Mutating a nanobody against an ABM domain-containing protein

The target is an ABM domain-containing protein from Nostoc sp.

Target sequence: MAVTLIAVFEVPWEVVDRFLAEWNEDKDFMIRQPGFIDGTLYRSAQTDAHFRFVNVARWEREDDWRDALRAGYEERRERGIDRMADWQARGITVTATVYDPALQY

Starting nanobody, numbered sequentially along the chain: QVQLQESGGGLVQAGGSLRLSCAKSGRGYNVRAFGWFRQAPGKEREFVAAIIWSDGSTNYADSVKGRFTILRDKGMNTAYLQMNSLEPEDTAVYYCAARAKRRGGSRYTEFWGQGTQVTVSS

Folding the sequences together gives this model.
């Protein structure tokens, strides 16, 4: 059964363009990984929303997502990039959790 | 206490230019960034431009790229918005914002100005 990944991002308004460019680069790696189905990054319609961006993506299995995430961290590390540290220094936070549907309507 | 004072708004013809200023007063805070936002009647406030105080890097809303430039003068604690090639849809109240942290503190606070009206006539 496919799983839904939801990631919520706090992104200060002064670093939005940089965040989007970096996120888009990292997304290009992730969509090539085994088990990726589809996804959308949503931007808040409200300028003062706590979570400025939300990513909703589907994966065939949770382990496929975890393996892809690990591979992405290793690929960036080989290029001398520590995305999480860079984002944390800019005030960007991310929380990602895998979900199953509880109710459909 | 930090206060932000906008100035430079007014009425301008389409195709014209205007320069807004935002002066910060008050001590005890380290500024991370200044930004400009705008709100037209009946619309949500929208981001226009931002500048990171330490290194001068900028970002812009797509609707103003190539026409607007945010600038800083660290010595005057002032940010500017140079607005060129103005269009009637740029008509809005423009707000200055700053993200700043109290010296010795760990949390950023947002400060906002009162706004200055920009009206672009055709």
């Amino acid at each position: 059964m496919a799983v839904t990944l939801i990631a919520v991002f706090e992104v200060p308004w002064e670093v939005v363009d940089r965040f989007l460019a970096e996120w888009n680069e990292d997304k290009d790696f992730m969509i090539r990984q085994p088990g990726f189905i589809d996804g959308t990054l949503y931007r808040s319609a409200q300028t003062d929303a706590h979570f400025r961006f939300v990513n909703v993506a589907r994966w065939e299995r949770e382990d496929d997502w975890r393996d892809a995430l690990r591979a992405g961290y290793e690929e960036r590390r080989e290029r001398g990039i520590d995305r999480m540290a860079d984002w944390q220094a800019r005030g960007i936070t991310v929380t990602a959790t895998v979900y199953d549907p509880a109710l459909q309507y | 206490q930090v206060q932000l004072q906008e100035s430079g708004g007014g009425l301008v013809q389409a195709g014209g230019s205007l320069r807004l200023s935002c002066a910060k007063s008050g001590r005890g805070y380290n500024v991370r960034a200044f930004g400009w936002f705008r709100q037209a009647p009946g619309k949500e406030r929208e981001f226009v431009a931002a500048i990171i105080w330490s290194d001068g890097s900028t970002n812009y809303a797509d609707s103003v790229k190539g026409r607007f430039t945010i600038l800083r003068d660290k010595g005057m604690n002032t940010a500017y918005l140079q607005m060129n090639s103005l269009e009637p849809e740029d008509t809005a109240v423009y707000y200055c914002a700053a993200r700043a942290k109290r010296r010795g503190g760990s949390r950023y606070t947002e400060f906002w100005g009162q706004g200055t009206q920009v009206t672009v006539s055709s």

All structures here are computed models of target and binder, and all outcomes are predictions rather than measurements.

1. Q: In the starting binder, Arg32 (CDR1) and Arg99 (CDR3) form salt bridges with target Glu14. Arg32 also hydrogen-bonds to the target's Arg90 backbone, Arg99 and Phe34 meet target Trp13 (Phe34 only faintly), and Ile52 (CDR2) rests against Glu14. What do you predict p.Arg32Tyr/p.Phe34Met/p.Ile52Met/p.Arg99Glu does to target engagement? A: Probably much weaker engagement. The variant cannot be placed reliably, so the starting design stays. Removing both positive partners of Glu14 and adding an acid may cause repulsion, though no mutation is isolated here.

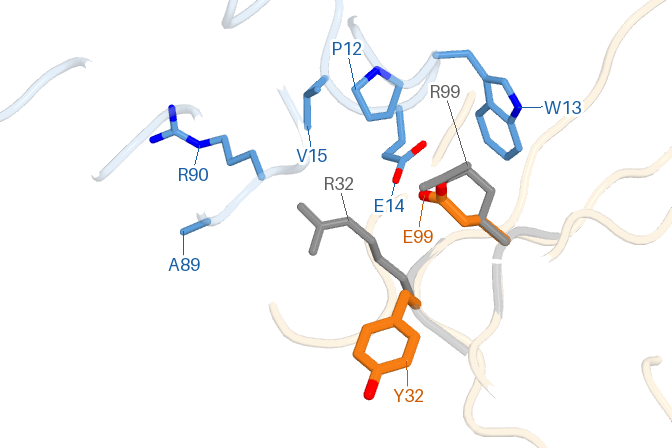
The sites of p.Arg99Glu and p.Arg32Tyr near target Trp13, Glu14 and Arg90, with the variant laid onto the earlier pose, old side chains gray, new ones orange and target residues blue. Here and below, any dashes link polar atoms that lie close in one sampled model; the text goes by what most predictions agree on, which may be fewer bonds.

2. Q: Binder Tyr108, in CDR3, has no lasting contact with the target. Does p.Tyr108Gln give a better, worse or equivalent binder? A: Equivalent, by prediction, and it is not kept. Glutamine finds no partner either. The salt bridge from binder Arg32 to target Glu14 disappears, which suggests that it is dispensable.

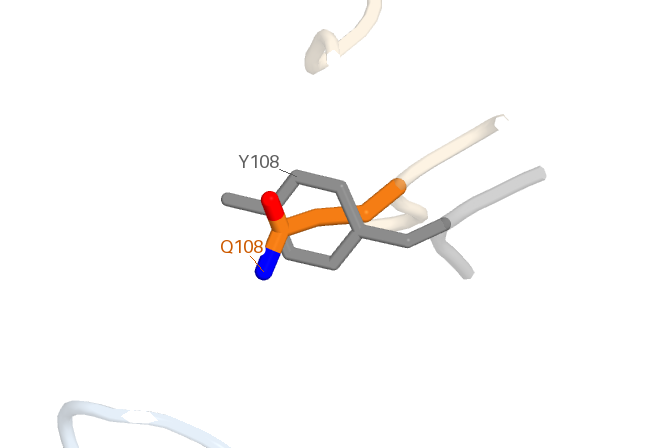
The site of p.Tyr108Gln, with no target residue near enough to draw.

3. Q: Binder Phe34 grazes target Trp13, Ile52 lies against target Glu14, and Ser57 and Thr58 in CDR2 make no stable contact. Does binding go up, down or stay flat with p.Phe34Tyr/p.Ile52Ala/p.Ser57Asp/p.Thr58Ile? A: Up, in the model, and this becomes the best design so far. Asp57 contacts target Val15 and Arg18 and forms salt bridges with Arg18 and Arg90. Tyr34 and Ala52 keep the old contacts, and Ile58 brushes target Glu14 and Asp17. Elsewhere, binder Glu110 settles against Trp13 and Arg32 loses its Glu14 bridge. An acid between arginines is a plausible gain, but the mutations share the credit for now.

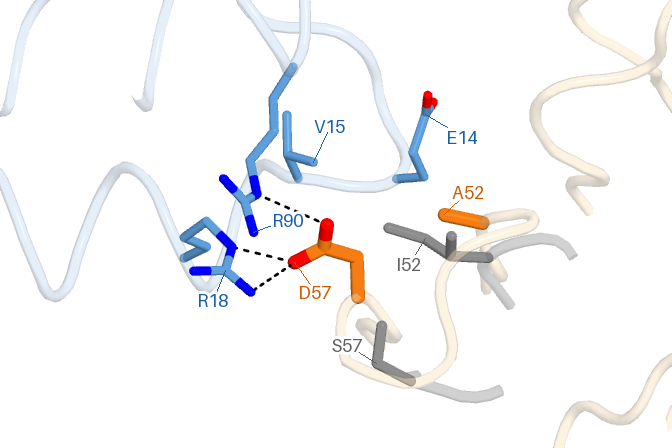
The sites of p.Ser57Asp and p.Ile52Ala, with target Glu14, Val15, Arg18 and Arg90.

4. Q: Binder Asp57 touches target Val15 and pairs with Arg18 and Arg90. Can you tell whether p.Asp57Ser improves or worsens binding? A: It is predicted to worsen it, so Asp57 stays. No dependable pose emerges. Neutral serine cannot form salt bridges, and this lone reversal suggests that the acid contributed to the gain in trial 3.

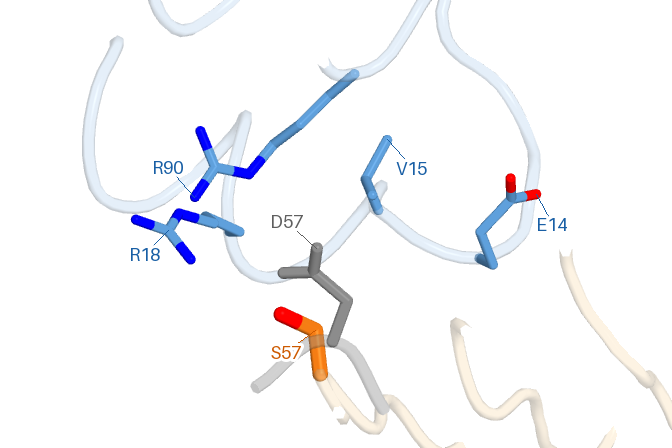
The site of p.Asp57Ser, with target Glu14, Val15, Arg18 and Arg90.

5. Q: Binder Arg99 lies along target Pro12 and Trp13 and forms a salt bridge with Glu14. What consequence do you predict for p.Arg99Tyr? A: Probably much weaker engagement, and the mutation is dropped. The model finds no convincing placement. Tyrosine offers a ring for packing but no positive charge, which Glu14 seems to need here.

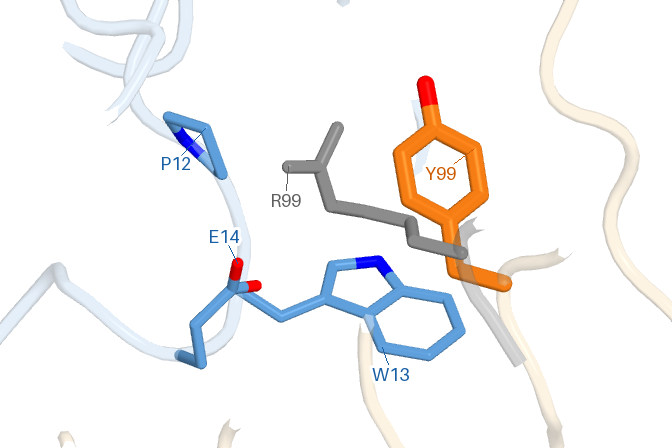
The site of p.Arg99Tyr, with target Pro12, Trp13 and Glu14.

6. Q: Binder Tyr34, in CDR1, only skims target Trp13. How would you rate p.Tyr34His: better, worse or equivalent? A: Equivalent in predicted binding, so Tyr34 remains. Histidine skims Trp13 too, and so marginal a contact probably cares little which ring supplies it. Binder Arg32 gains a hydrogen bond to the target's Ala89 backbone, and Asp55 a salt bridge to target Arg90, without evident benefit.

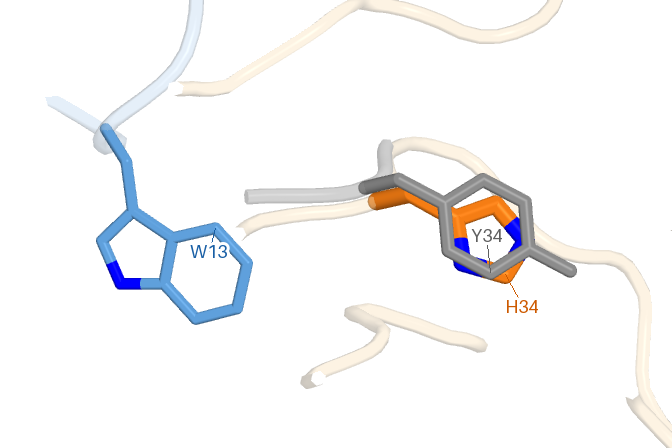
The site of p.Tyr34His, with target Trp13.

7. Q: Binder Ala33, in CDR1, sits against target Glu14. Up, down or flat: how does p.Ala33Val affect binding? A: Sharply down, by prediction, and Ala33 stays. The variant has no trustworthy pose. Valine branches right next to the backbone, and its extra methyl groups probably crowd the space Glu14 occupies.

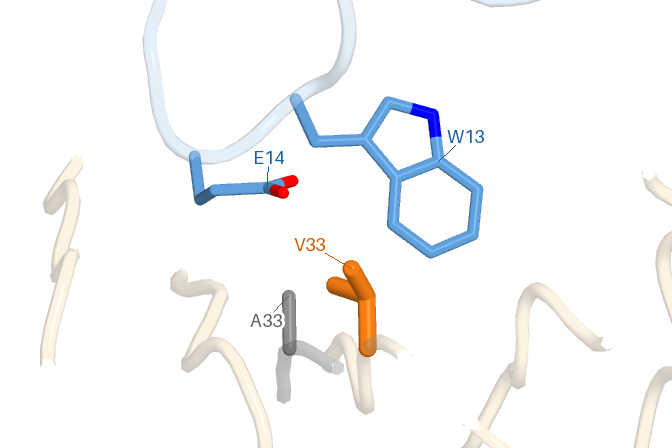
The site of p.Ala33Val, with target Trp13 and Glu14.

8. Q: Binder Tyr34 grazes target Trp13, Trp53 (CDR2) has no regular partner, Asp57 bridges to target Arg18 and Arg90, and Glu110 (CDR3) touches and hydrogen-bonds to Trp13. Does p.Tyr34Phe/p.Trp53Val/p.Asp57Ser/p.Glu110Ala improve or worsen binding? A: It worsens predicted binding and is set aside. Phe34 and Val53 behave like their predecessors. Ser57 manages only a hydrogen bond to Arg18, and Ala110 touches Trp13 without bonding, while binder Arg32 bonds to the target's Ala89 backbone. The lost salt bridges fit trial 4, though the other mutations may contribute.

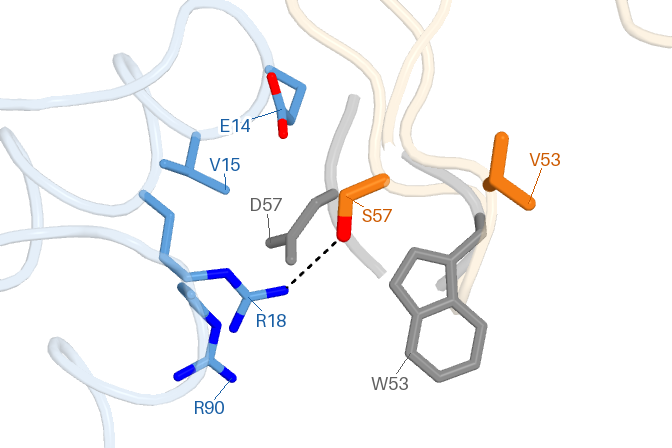
The sites of p.Asp57Ser and p.Trp53Val, with target Glu14, Val15, Arg18 and Arg90.

9. Q: Binder Ala52, in CDR2, rests against target Glu14. What do you expect of target engagement after p.Ala52Met? A: Probably far weaker engagement, so Ala52 is retained. No reliable complex forms in the model. The starting design accommodated isoleucine here, so methionine's longer reach may be the problem.

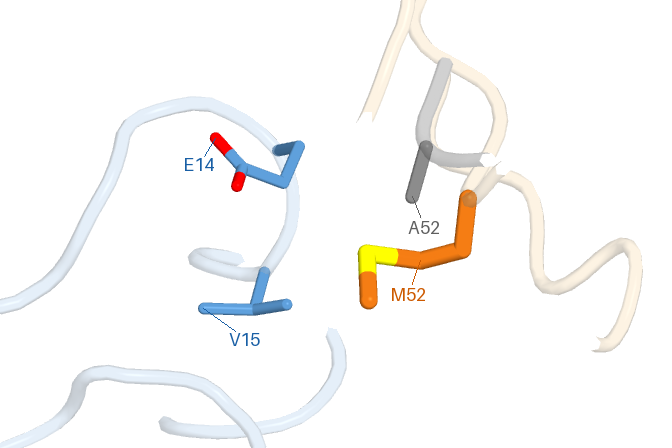
The site of p.Ala52Met, with target Glu14 and Val15.

10. Q: Binder Ala50, in CDR2, contacts both target Trp13 and Glu14. Is the p.Ala50Pro binder better, worse or equivalent? A: Much worse, by prediction, and it is discarded. Its placement is uncertain. Proline lacks a backbone NH and restricts the chain, so it may distort the surface that receives these target residues.

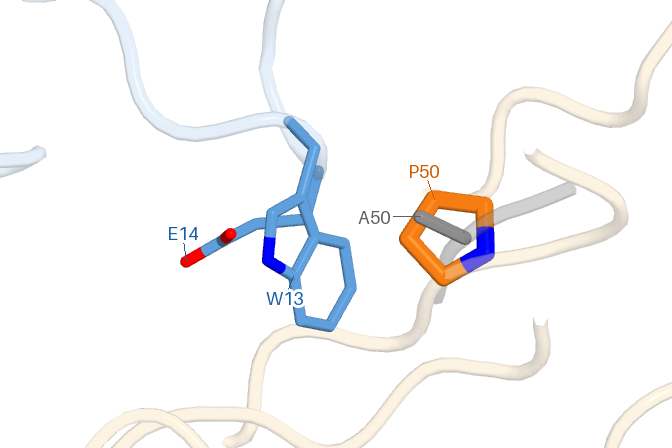
The site of p.Ala50Pro, with target Trp13 and Glu14.

11. Q: Binder Asn59, in CDR2, hydrogen-bonds to the backbone of target Trp13 and leans on Asp17. Is binding up, down or flat with p.Asn59Ile? A: Far down, as modelled, and the mutation is not kept. No credible pose is found. Isoleucine's side chain cannot hydrogen-bond, so it probably covers polar target backbone without satisfying it.

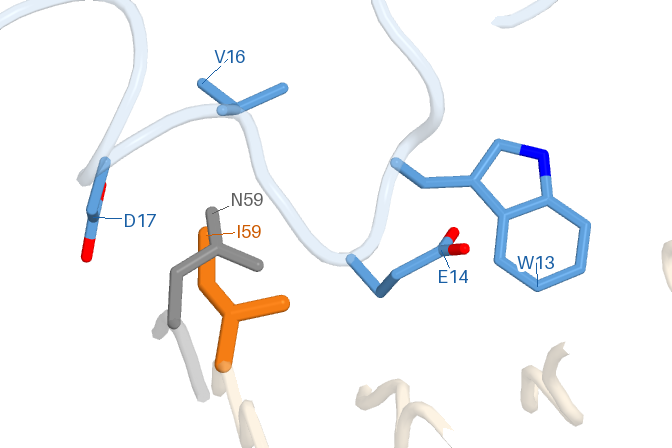
The site of p.Asn59Ile, with target Trp13, Glu14, Val16 and Asp17.

12. Q: Binder Arg99 contacts target Pro12 and Trp13 and pairs with Glu14. Can you say whether p.Arg99Lys improves or worsens binding? A: Neither; the prediction looks neutral, and Arg99 stays. Lysine lies against Trp13 and Glu14 and keeps the salt bridge. Neighbouring contacts shift, with binder Asn59 bonding to the backbone of Glu14 instead of Trp13. Set beside tyrosine, this points to positive charge as the key property.

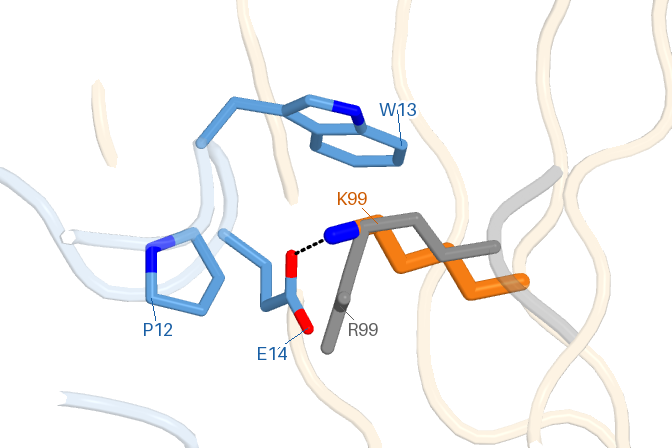
The site of p.Arg99Lys, with target Pro12, Trp13 and Glu14.

13. Q: Binder Glu110 touches target Trp13 and hydrogen-bonds to it. What is your prediction for p.Glu110Asp? A: Probably no change in engagement, so Glu110 is kept. The shorter acid preserves both interactions, suggesting that exact length matters little. Among other shifts, binder Arg32 regains its bridge to target Glu14 and Asn59 loses its bond to the Trp13 backbone.

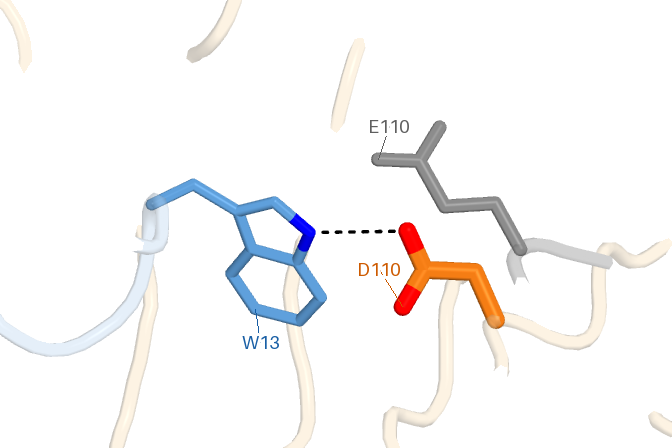
The site of p.Glu110Asp, with target Trp13.

14. Q: Binder Ala52 meets target Glu14, Asp57 pairs with target Arg18 and Arg90, Ile58 brushes Glu14 and Asp17, and Glu110 bonds to Trp13. Is p.Ala52Val/p.Asp57Ser/p.Ile58Thr/p.Glu110Thr better, worse or equivalent? A: Equivalent, in the prediction, and the best design so far stands. Val52 and Thr110 keep the old interactions, while Ser57 and Thr58 lose hold of the target. Binder Ala33 now touches Trp13, and Arg32 and Asn59 bond to the backbones of target Ala89 and Asp17, respectively. These may offset the lost salt bridges, but the contacts do not clearly explain why Ser57 is tolerated this time.

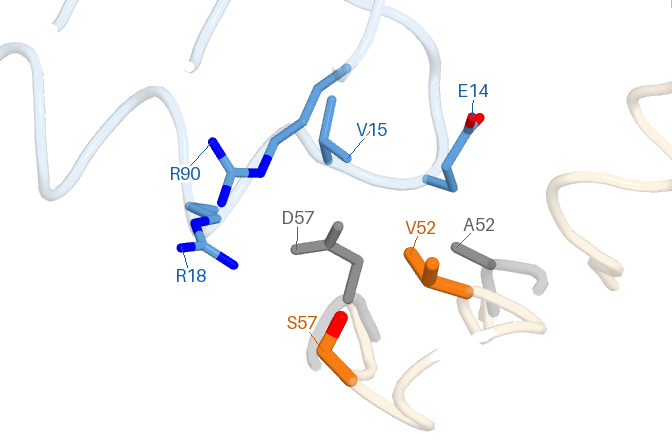
The sites of p.Asp57Ser and p.Ala52Val, with target Glu14, Val15, Arg18 and Arg90.

15. Q: Binder Ala33 and Ala52 rest against target Glu14, Ile51 grazes it, and Asn59 bonds to the target's Trp13 backbone and touches Asp17. Up, down or flat for p.Ala33Pro/p.Ile51Phe/p.Ala52Asn/p.Asn59Leu? A: Steeply down, by prediction, and none is carried forward. The variant cannot be positioned with confidence. Crowding around Glu14 and a nonpolar residue at 59 both echo earlier trials, but their effects cannot be separated.

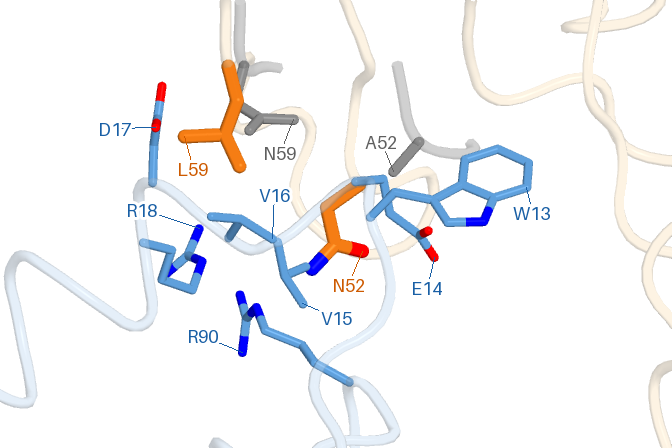
The sites of p.Asn59Leu and p.Ala52Asn near target Trp13, Glu14, Asp17 and Arg18, with the variant laid onto the earlier pose.

16. Q: Binder Asn59 bonds to the backbone of target Trp13 and lies against Asp17. Does p.Asn59Ser improve or worsen binding? A: It improves predicted binding, giving a new best design so far. Ser59 still touches Asp17 and hydrogen-bonds to the backbone of target Trp13, Glu14, Val16 and Asp17, where a loop enters a helix. The binder's Tyr60 backbone also bonds to Asp17 and Arg32 to the target's Ala89 backbone, while Glu110 loses its bond to Trp13. A small hydroxyl probably nestles into this turn better than an amide.

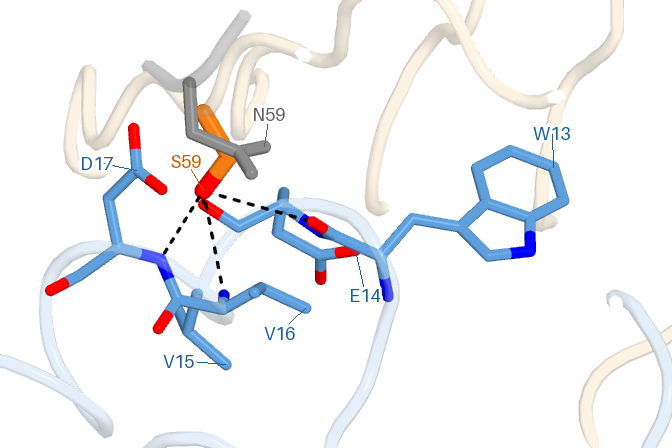
The site of p.Asn59Ser, with target Trp13, Glu14, Val15, Val16 and Asp17.

17. Q: Binder Arg32 hydrogen-bonds to the backbone of target Ala89, in a helix. What consequence would you predict for p.Arg32Trp? A: Probably weaker engagement, so Arg32 stays. Tryptophan loses that bond and only just reaches target Glu14. A rigid ring seems a poor substitute for a long, flexible hydrogen-bond donor.

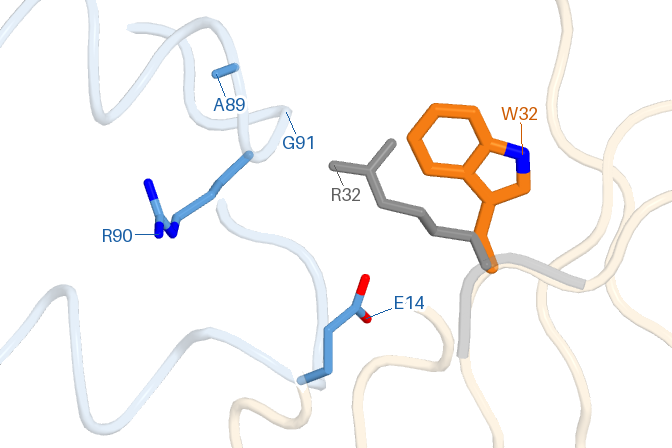
The site of p.Arg32Trp, with target Glu14, Ala89, Arg90 and Gly91.

18. Q: Binder Ala52 sits against target Glu14. Would you judge p.Ala52Thr better, worse or equivalent? A: Worse, as computed, and Ala52 is kept. Threonine still touches Glu14, and binder Arg99 and Glu110 gain contacts, but Ser59 loses its bond to the target's Trp13 backbone, Asp57 leaves target Val15, and Phe37 leaves target Thr47. Similarly sized valine was tolerated in trial 14 alongside other mutations, so the cause may be the hydroxyl or a small shift in fit.

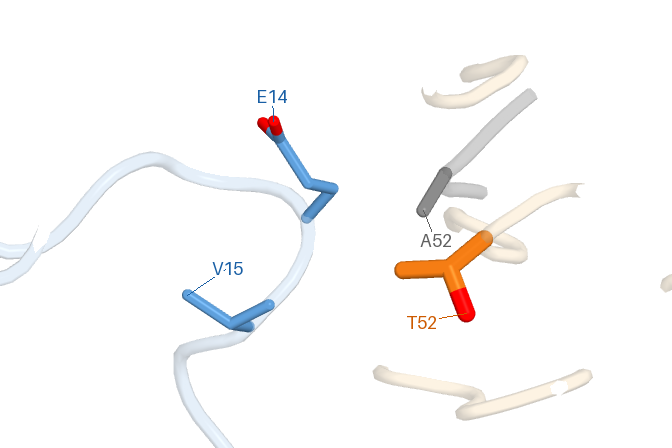
The site of p.Ala52Thr, with target Glu14 and Val15.

19. Q: Binder Thr109, in CDR3, makes no persistent contact with the target. Does binding move up, down or stay flat with p.Thr109Tyr? A: Up, by prediction, and the mutation is kept. Tyr109 lies against target Trp13 and hydrogen-bonds to Glu14, while binder Ala97, Arg99 and Glu110 give up their packing with Trp13. New salt bridges join binder Arg107 to target Glu10 and binder Asp62 to target Arg43. Tyrosine probably suits the site by offering a ring to the tryptophan and a hydroxyl to the acid.

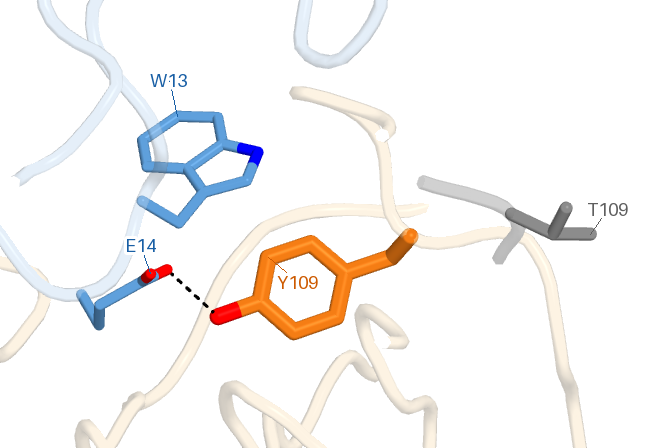
The site of p.Thr109Tyr, with target Trp13 and Glu14 and the earlier binder laid onto the variant's pose.

The best design overall comes from trial 19 and carries p.Phe34Tyr/p.Ile52Ala/p.Ser57Asp/p.Thr58Ile/p.Asn59Ser/p.Thr109Tyr. It is predicted to bind far better than the starting nanobody, with moderate confidence in the modelled interface.

Final sequence: QVQLQESGGGLVQAGGSLRLSCAKSGRGYNVRAYGWFRQAPGKEREFVAAIAWSDGDISYADSVKGRFTILRDKGMNTAYLQMNSLEPEDTAVYYCAARAKRRGGSRYYEFWGQGTQVTVSS

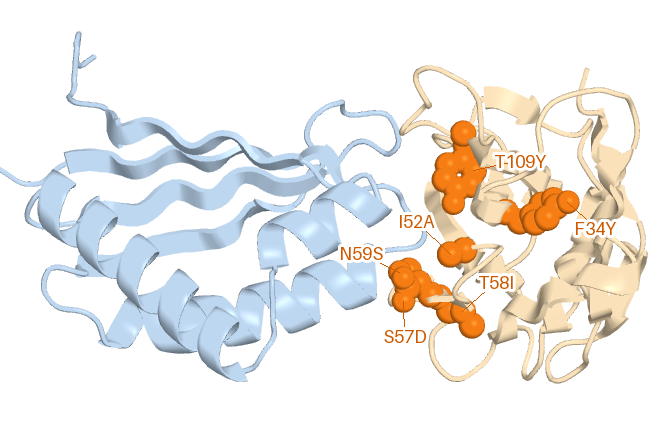
The whole final complex, with the target pale blue, the binder pale orange and the side chains that differ from the start as orange spheres.

The predictions favor a binder that encloses the target's Trp13 and Glu14. Trp13 is met by framework Phe37 and Phe47, by Ala50 and by the ring of Tyr109. Glu14 is best served by a positive residue at binder position 99, arginine or lysine, with a hydrogen bond from Tyr109 and small side chains close by, preferably alanine at 33, 50 and 52.

Around that core, the models favor serine at binder position 59 for the target backbone from Trp13 to Asp17, and arginine at 32 for the Ala89 backbone. They prefer aspartate at 57, facing target Arg18 and Arg90, although one combination does as well without it. Positions 34 and 110 appear more forgiving.

The predictions argue against losing the positive charge at 99, crowding Glu14 with valine at 33 or methionine at 52, and placing threonine at 52, proline at 50, tryptophan at 32 or a bulky nonpolar side chain at 59.